Designing a nanobody against an Imm33-like domain-containing protein

The target is a bacterial Imm33-like domain-containing protein, or possibly one domain of it. Its site spans beta strands and neighbouring loops, with a mix of aromatic, aliphatic and charged side chains.

Target sequence: MADDPAALRTQQEALCARHGLQAVEPEEMVAVAMSTLGRMPIYGTRIALSEGDNVSWFFHCGEYSDADDFYQPLHAAHLSTYLPSVLPYLRLPPGARFIIDAAGYEDIWMA

Starting nanobody: QVQLQESGGGLVQPGGSLRLSCAASGFTISGYNMYWVRQAPGEGREWVSVIYSRGDRTYYADSVKGRFTIARDNVKNTLYLLMDSLKSDDTAVYYCAAGDRSREFPPIPQHWGQGTQVTVSS

Co-folded model of the target and the binder:
Amino acid sequence: MADDPAALRTQQEALCARHGLQAVEPEEMVAVAMSTLGRMPIYGTRIALSEGDNVSWFFHCGEYSDADDFYQPLHAAHLSTYLPSVLPYLRLPPGARFIIDAAGYEDIWMA
Amino acid sequence: QVQLQESGGGLVQPGGSLRLSCAASGFTISGYNMYWVRQAPGEGREWVSVIYSRGDRTYYADSVKGRFTIARDNVKNTLYLLMDSLKSDDTAVYYCAAGDRSREFPPIPQHWGQGTQVTVSS
């Protein structure tokens, strides 16, 4: 399922439609707090891109840290390996927030 | 003005229990993600527990699972941490914190109390 791009796109667009949101293409790069992988819950934050920036998505698991190196760049294509559970949310528009876990919790809102 | 005030800390023997309270003013806690965070001497902050505004979903650090319970009382606008089976490793200043869902970034609690000391010693 995660390896079928057309099925994933359909899932992503359906999620946006269920929330009354316009789907927005994700960038090729995302930011992931790699040291936090494996913790719960998973947070996703999509910010508006500033001129010159190529990353709008920020993901971390469990506790946030304000350390300068908390987030690392990652190609979005590698999310299927490192953090597959966020894949359905990638087309949520800038301003989107979500919190999810492995037991079905899902909270999506726009900031 | 948003304010959080912790109370209920103190000295307790190993195996003992405490209830921490966090009285909130200037906002309604039911709309916020509410956190307990602790800091032991010479250490960084450690996330202890959270209760999320949607569905009152709770999470606990592995070090406290089964011993601590987070709860909120929306009528009293107060957050609680029920601590049982206390160990010396639980000695810390405990902070109450609130996360405003409207904040763009970073995704951290924006409002913090001043803390209450818990000391577990024989």

Structures and outcomes here are computed, not measured, with each effect drawn from a comparison of predicted interfaces. Numbering is sequential along each chain and follows no antibody scheme. Each round makes substitutions in the baseline, the best nanobody so far. Target residues are labelled as such, and all others belong to the binder, mostly to its binding loops, the CDRs.

Problem 1. Should Glu104Leu + Ile108Val, in CDR3, be avoided?

Solution. Yes, predicted binding drops. Leu104 gains packing around target Thr45, Ile47 and Ala111, but the backbone hydrogen bond from Glu104 to target Arg97 disappears. Val108 rests on target Tyr64 as isoleucine does. The added packing may not repay the lost bond, though neither substitution is tested alone.

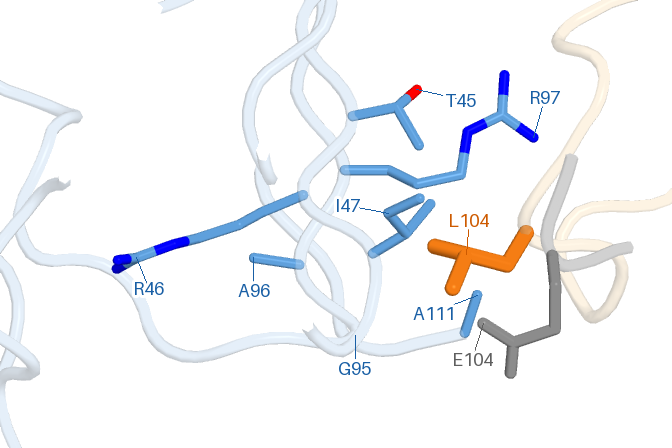
Glu104Leu near target Thr45, Ile47, Arg97 and Ala111, with the old side chain gray, the new one orange and target residues blue. Only one of the repeated predictions is pictured each time, with dashes for its possible hydrogen bonds; some don't hold up in repeat predictions, and the text doesn't count them.

Problem 2. Does Tyr59Leu + Arg103Ser lose or gain affinity relative to the baseline?

Solution. It loses predicted affinity. In CDR2, Leu59 lacks the hydroxyl that bonds Tyr59 to target Asp101, and it touches target Met40 instead of Pro41. Binder Tyr52 also leaves target Pro41 and Tyr43 for Asp101. Since Ser103 in CDR3 keeps the backbone bond to target Arg97, the CDR2 rearrangement seems the likelier cause.

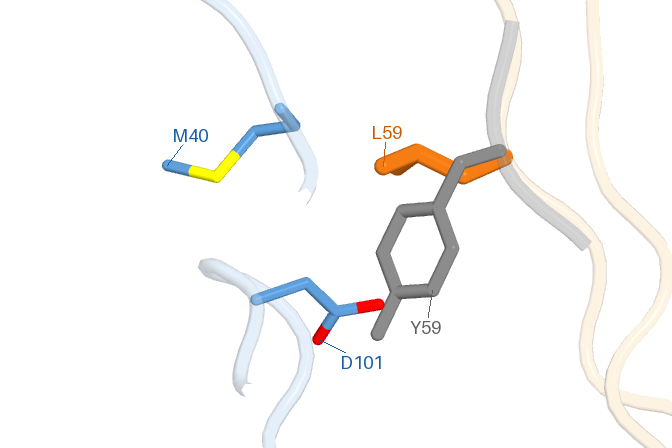
Tyr59Leu beside target Met40 and Asp101, with the old binder laid onto the new pose.

Problem 3. What does Tyr59Ser + Arg101Trp do to the strength of the complex?

Solution. It is predicted to weaken it greatly, leaving no reliable binding arrangement. In the baseline, CDR3 Arg101 forms a salt bridge with target Asp107, and meets target Trp109 through packing and a backbone hydrogen bond. Tryptophan lacks that charge, and serine lacks the reach of Tyr59. Either loss could matter.

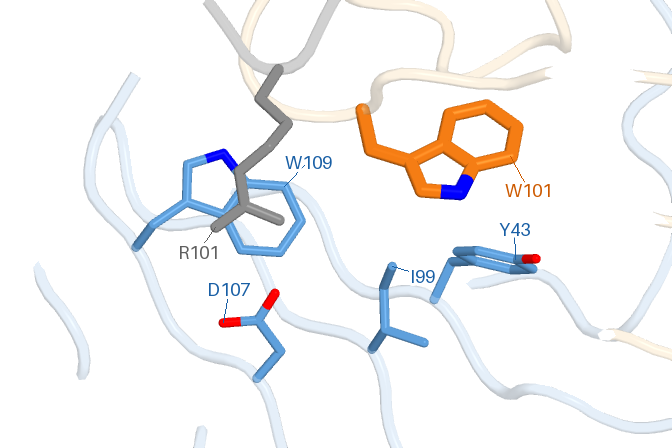
Arg101Trp among target Tyr43, Ile99, Asp107 and Trp109.

Problem 4. How does Tyr35Asp + Ile108Tyr change affinity for the target?

Solution. It lowers predicted affinity, and the new contacts are uncertain. Tyr35 in CDR1 only grazes target Tyr43, while Ile108 lies against target Tyr64. An added negative charge may suit this rather acidic site poorly, or the larger ring at 108 may not fit.

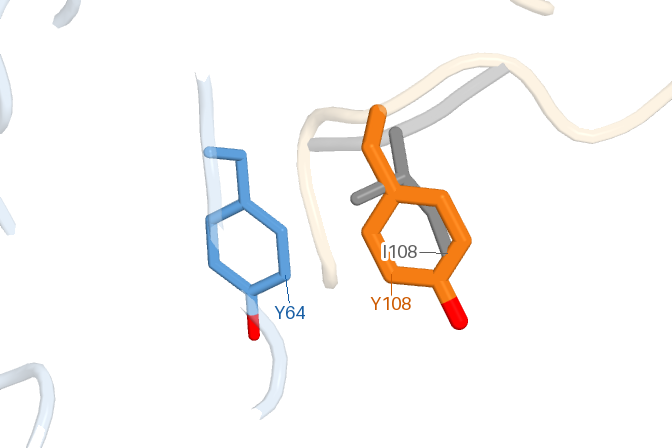
Ile108Tyr beside target Tyr64.

Problem 5. Is binding preserved, improved or reduced following Arg54Asn + Pro106Lys?

Solution. Predicted binding is sharply reduced, and the binder cannot be placed reliably. Baseline Arg54 in CDR2 makes a backbone hydrogen bond to target Tyr105 and leans on target Asp107, while Pro106 in CDR3 touches target Tyr64. Removing a positive charge near aspartate, or replacing compact proline with a long charged chain, could be responsible.

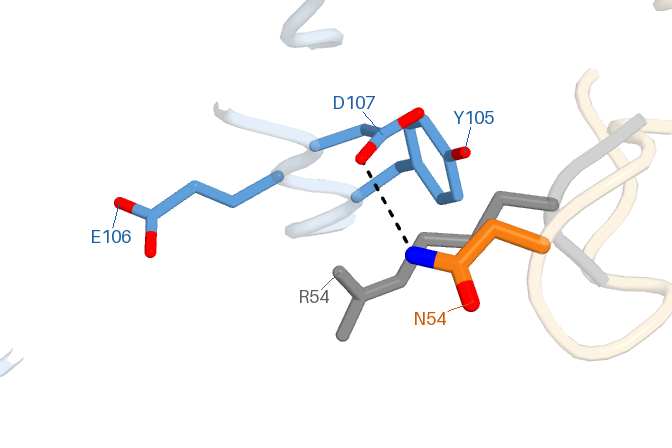
Arg54Asn beside target Tyr105, Glu106 and Asp107.

Problem 6. Should Tyr59Arg + Pro107Leu be avoided?

Solution. Yes, computed binding drops steeply, with no dependable pose. The pair removes the Tyr59 ring from target Pro41 and Asp101, and the CDR3 Pro107 ring from target His60 and Tyr64. The more flexible replacements may fit these surfaces badly.

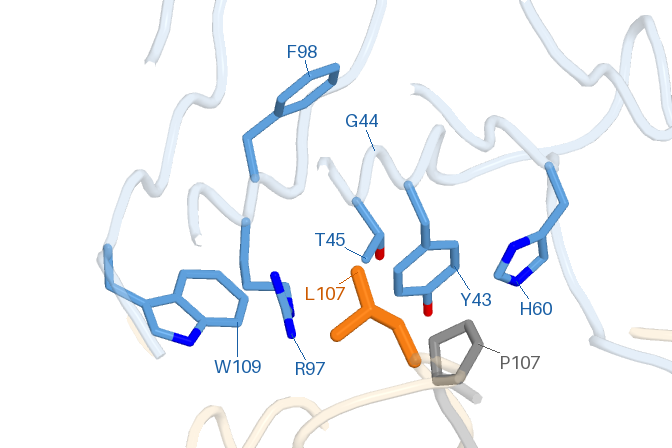
Pro107Leu near target Tyr43, Thr45, His60 and Trp109.

Problem 7. Does Arg54Gln + Pro106Val lose or gain affinity?

Solution. It loses a great deal of predicted affinity. Glutamine removes the charge beside target Asp107, and valine frees the backbone that proline constrains near target Tyr64. The modelled placement is too uncertain to show which change matters.

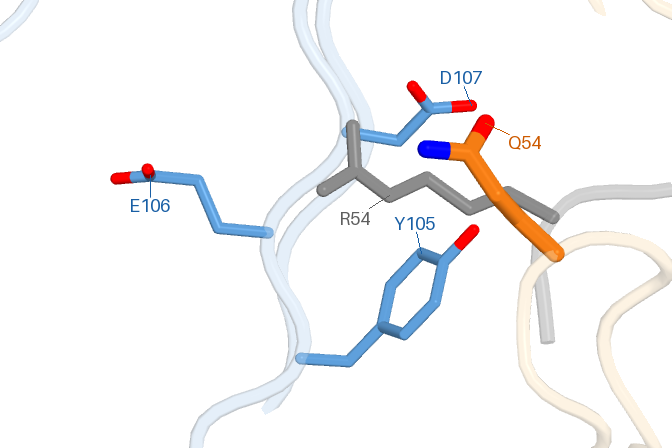
Arg54Gln beside target Tyr105, Glu106 and Asp107.

Problem 8. What does Arg101Tyr + Phe105Trp do to the strength of the complex?

Solution. It weakens the modelled complex severely, and no trustworthy arrangement emerges. Tyrosine cannot replace the salt bridge to target Asp107. Phe105 in CDR3 nestles among target Thr45, Ile47, Phe58 and Tyr71, where tryptophan may be too bulky.

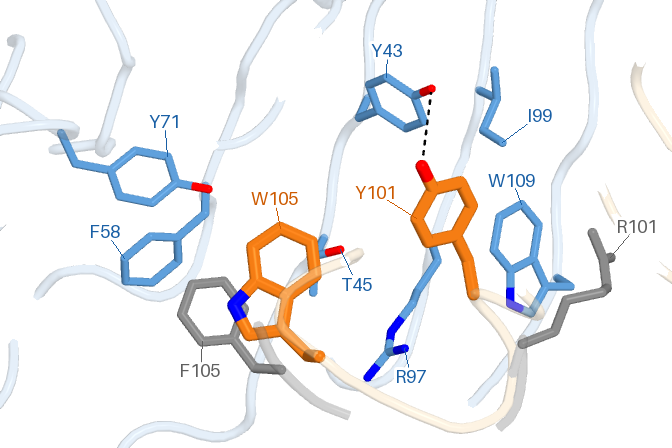
Arg101Tyr + Phe105Trp near target Thr45, Phe58, Tyr71 and Trp109.

Problem 9. How does Tyr52Met + Phe105Val change affinity?

Solution. Predicted affinity stays about level, so the baseline stands. Met52 in CDR2 keeps contact with target Ile99 and Tyr105 but gives up target Pro41 and Tyr43. Val105 only brushes the target, while binder Pro107 gains target Tyr43. The contacts do not explain why so much lost packing costs so little.

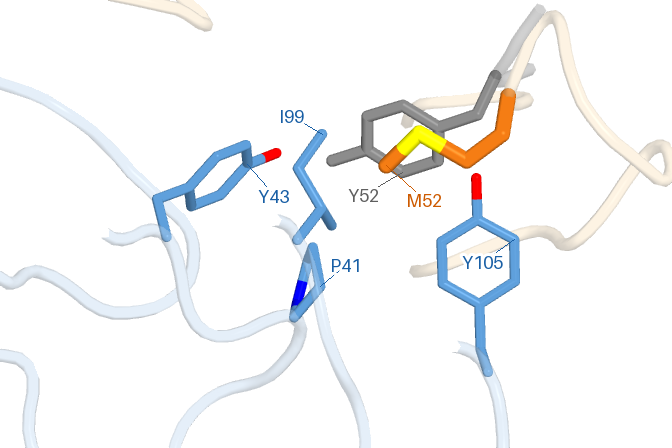
Tyr52Met among target Pro41, Tyr43, Ile99 and Tyr105.

Problem 10. Is binding preserved, improved or reduced following Pro106Val + Pro107Gly?

Solution. Predicted binding is improved, and this becomes the baseline. The pose shifts: position 106 leaves target Tyr64, and valine settles against target Tyr43, Gly44, Ile99 and Trp109, with a backbone hydrogen bond to target Thr45. Gly107 gives up most of proline's packing. Val106 also appears in the unfavourable round 7, so glycine's flexibility may be what lets it sit well on these strands, although position 54 differs too.

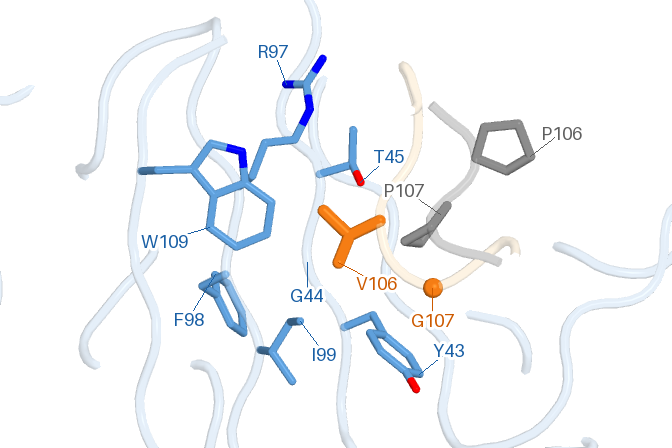
Pro106Val + Pro107Gly near target Tyr43, Thr45, Ile99 and Trp109, with the old binder laid onto the new pose.

Problem 11. Should Tyr52Ala + Gly107Tyr be avoided?

Solution. Yes, predicted binding falls heavily, and the pose is unresolved. Baseline Tyr52 now lies against target Pro41 and Tyr105 and hydrogen bonds to target Asp101, contacts probably beyond alanine's reach. Tyrosine at 107 may also crowd the rearranged loop.

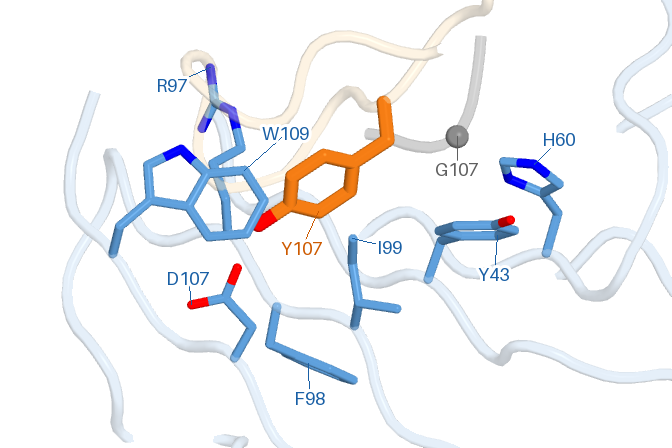
Gly107Tyr near target Tyr43, His60, Ile99 and Trp109, with the variant laid onto the earlier pose.

Problem 12. Does Tyr52Phe + Arg54Lys lose or gain affinity?

Solution. It gains predicted affinity, and both substitutions are kept. Phe52 loses the hydroxyl bond to target Asp101 but adds packing with target Tyr43 and Ile99. Target Asp101 instead takes a salt bridge from binder Arg57 and a hydrogen bond from binder Tyr59. Lys54 trades the salt bridge to target Asp107 for backbone-mediated bonds with target Tyr105 and Glu106. Together they may sort polar and nonpolar partners better across CDR2.

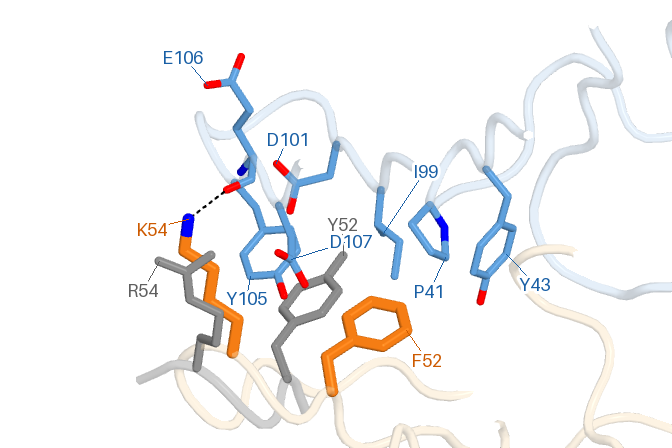
Tyr52Phe + Arg54Lys near target Tyr43, Ile99, Asp101, Tyr105, Glu106 and Asp107.

Problem 13. What does Lys54Arg + Arg101Tyr do to the strength of the complex?

Solution. It is predicted to weaken it greatly. Tyr101 keeps the contacts with target Trp109 but offers target Asp107 only a hydrogen bond. Arg54 regains its own salt bridge to that aspartate without rescuing the design. Because earlier baselines tolerate Arg54, losing the charge at 101 is the likelier cause.

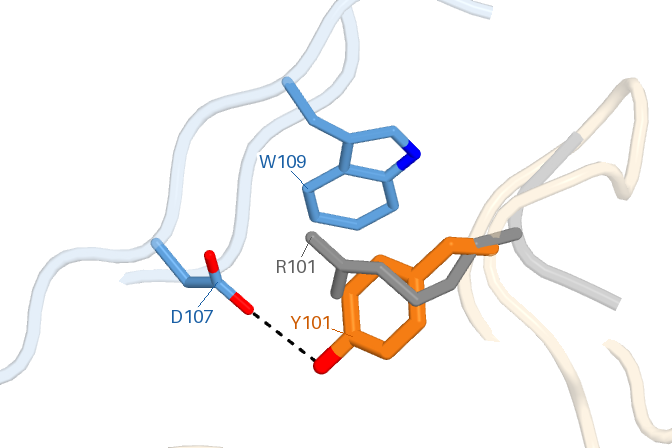
Arg101Tyr beside target Asp107 and Trp109.

Problem 14. How does Arg57Thr + Tyr59Trp, in CDR2, change affinity?

Solution. It lowers expected affinity sharply, with no credible placement. Threonine cannot form the salt bridge to target Asp101, and tryptophan lacks the hydroxyl that bonds to it. Stripping this acid of its partners plausibly explains the drop.

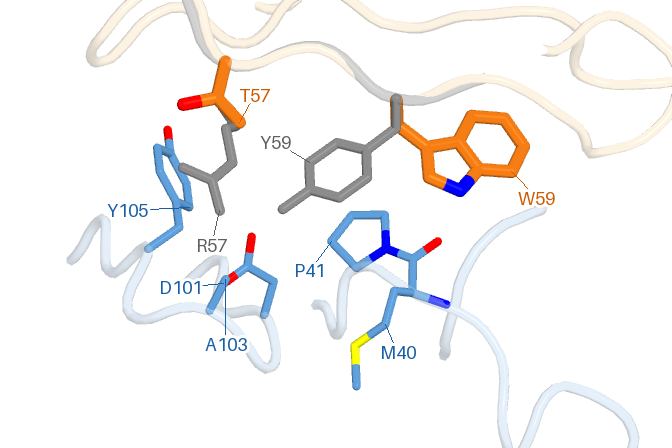
Arg57Thr + Tyr59Trp near target Met40, Pro41, Asp101 and Tyr105, with the variant laid onto the earlier pose.

Problem 15. Is binding preserved, improved or reduced following Gly107Asn + Ile108Val?

Solution. Computed binding is reduced. Asn107 makes firmer contact with target Tyr43 than glycine does, and Val108 stays on target Tyr64. These contacts do not explain the loss, but the loop may need glycine's backbone freedom.

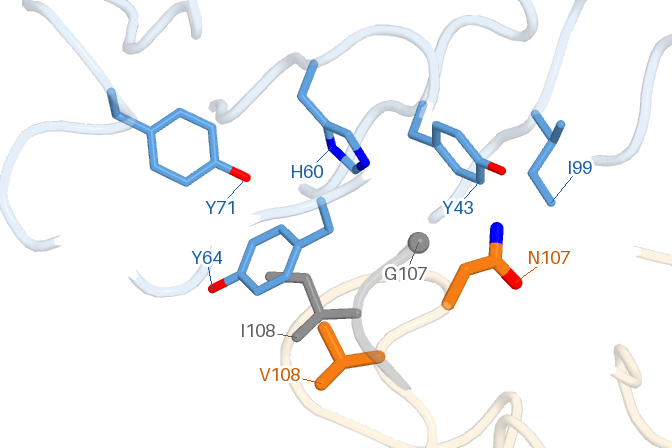
Gly107Asn + Ile108Val near target Tyr43, His60 and Tyr64.

Problem 16. Should Phe52Leu + Ile108Val be avoided?

Solution. No, it boosts predicted binding and becomes the baseline. Leu52 holds target Ile99 and Tyr105 while releasing target Pro41 and Tyr43. Val108 still meets target Tyr64, and framework Trp47 gains target Gly62. An aromatic ring at 52 appears unnecessary, though the contacts do not clearly account for the gain or assign it to either substitution.

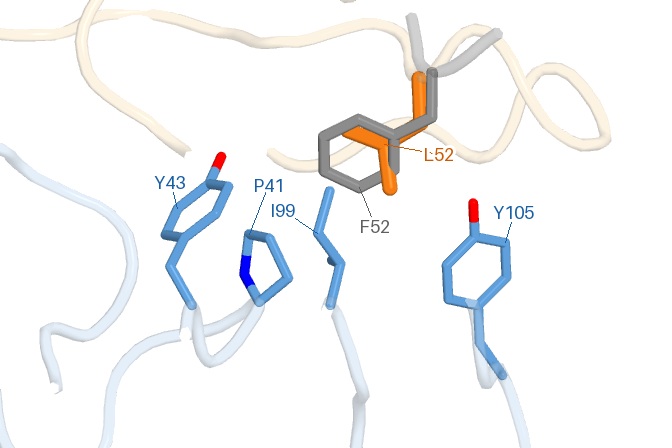
Phe52Leu among target Pro41, Tyr43, Ile99 and Tyr105.

Problem 17. Does Glu104Tyr + Phe105Val lose or gain affinity?

Solution. It loses predicted affinity. Tyr104 forfeits the backbone bond to target Arg97 and the packing with target Ile47, and Val105 retains only target Thr45. Val105 is tolerated in round 9, so the cost may come from position 104 or from the since-altered loop.

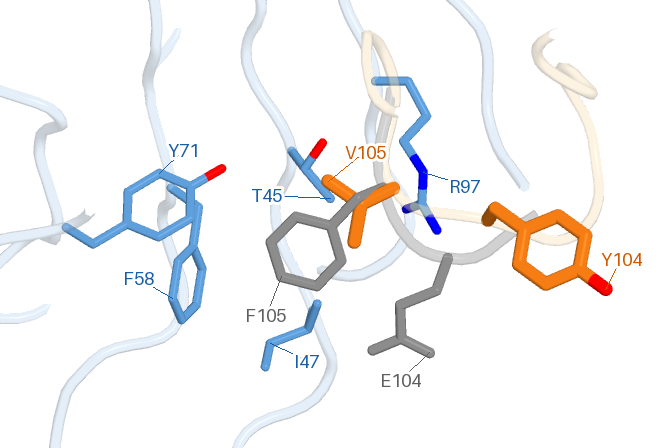
Glu104Tyr + Phe105Val near target Thr45, Ile47, Phe58, Tyr71 and Arg97.

Problem 18. What does Gly99Glu + Glu104Leu do to the strength of the complex?

Solution. Nothing notable is predicted, and the baseline stays. CDR3 position 99 makes no lasting target contact either way. Leu104 keeps the packing with target Ile47 and, unlike in round 1, the backbone bond to target Arg97. That bond may matter more than the side chain's charge.

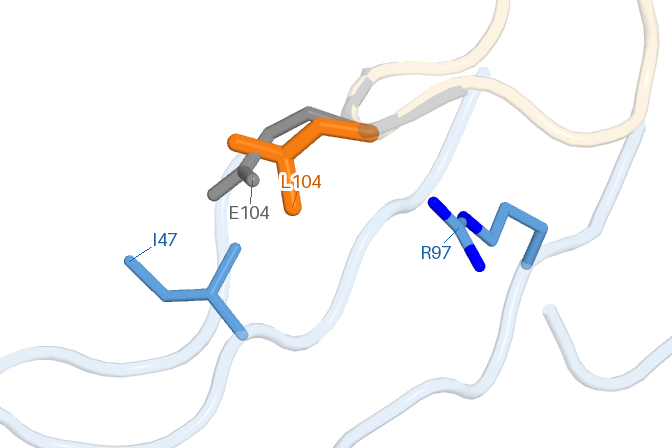
Glu104Leu beside target Ile47 and Arg97.

Problem 19. How does Leu52Val + Lys54Gln change affinity?

Solution. It lowers predicted affinity. The shorter Val52 touches target Tyr105 but no longer reaches target Ile99. Gln54 loses the bond to the backbone of target Glu106 and carries no charge beside target Asp107. Either change could contribute.

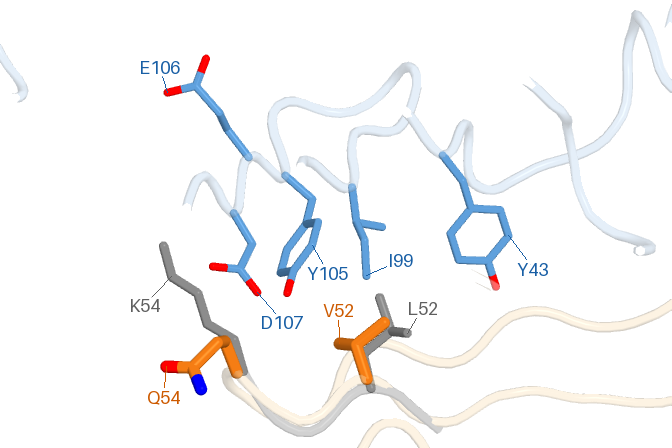
Leu52Val + Lys54Gln near target Ile99, Tyr105, Glu106 and Asp107.

The best design comes from round 16. It carries Tyr52Leu + Arg54Lys + Pro106Val + Pro107Gly + Ile108Val and is predicted to bind far better than the start, with a confidently modelled interface.

Final sequence: QVQLQESGGGLVQPGGSLRLSCAASGFTISGYNMYWVRQAPGEGREWVSVILSKGDRTYYADSVKGRFTIARDNVKNTLYLLMDSLKSDDTAVYYCAAGDRSREFVGVPQHWGQGTQVTVSS

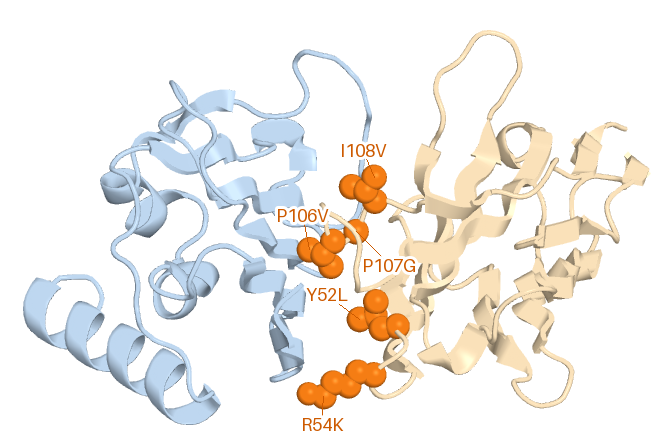
The final complex, with the target pale blue, the binder pale orange and side chains that differ from the start as orange spheres.

The predictions favour a binder that pairs the target's aspartates with charged or hydrogen-bonding side chains: Arg101 at target Asp107, with Lys54 nearby, and Arg57 and Tyr59 at target Asp101. Position 52 does best with a hydrophobic side chain, such as leucine, that reaches target Ile99 and Tyr105.

In CDR3, they favour Val106 against the target's strands, flexible Gly107 beside it, and a small aliphatic residue at 108 on target Tyr64. Positions 103 and 104 supply backbone bonds to target Arg97, and Phe105 covers the patch around target Phe58 and Tyr71, though the need for its ring is less certain. The predictions disfavour designs that put aromatics at 101, replace Tyr59, shrink 52 to valine or alanine, or add bulk at 107. Since all substitutions come in pairs, these single-position preferences remain inferences.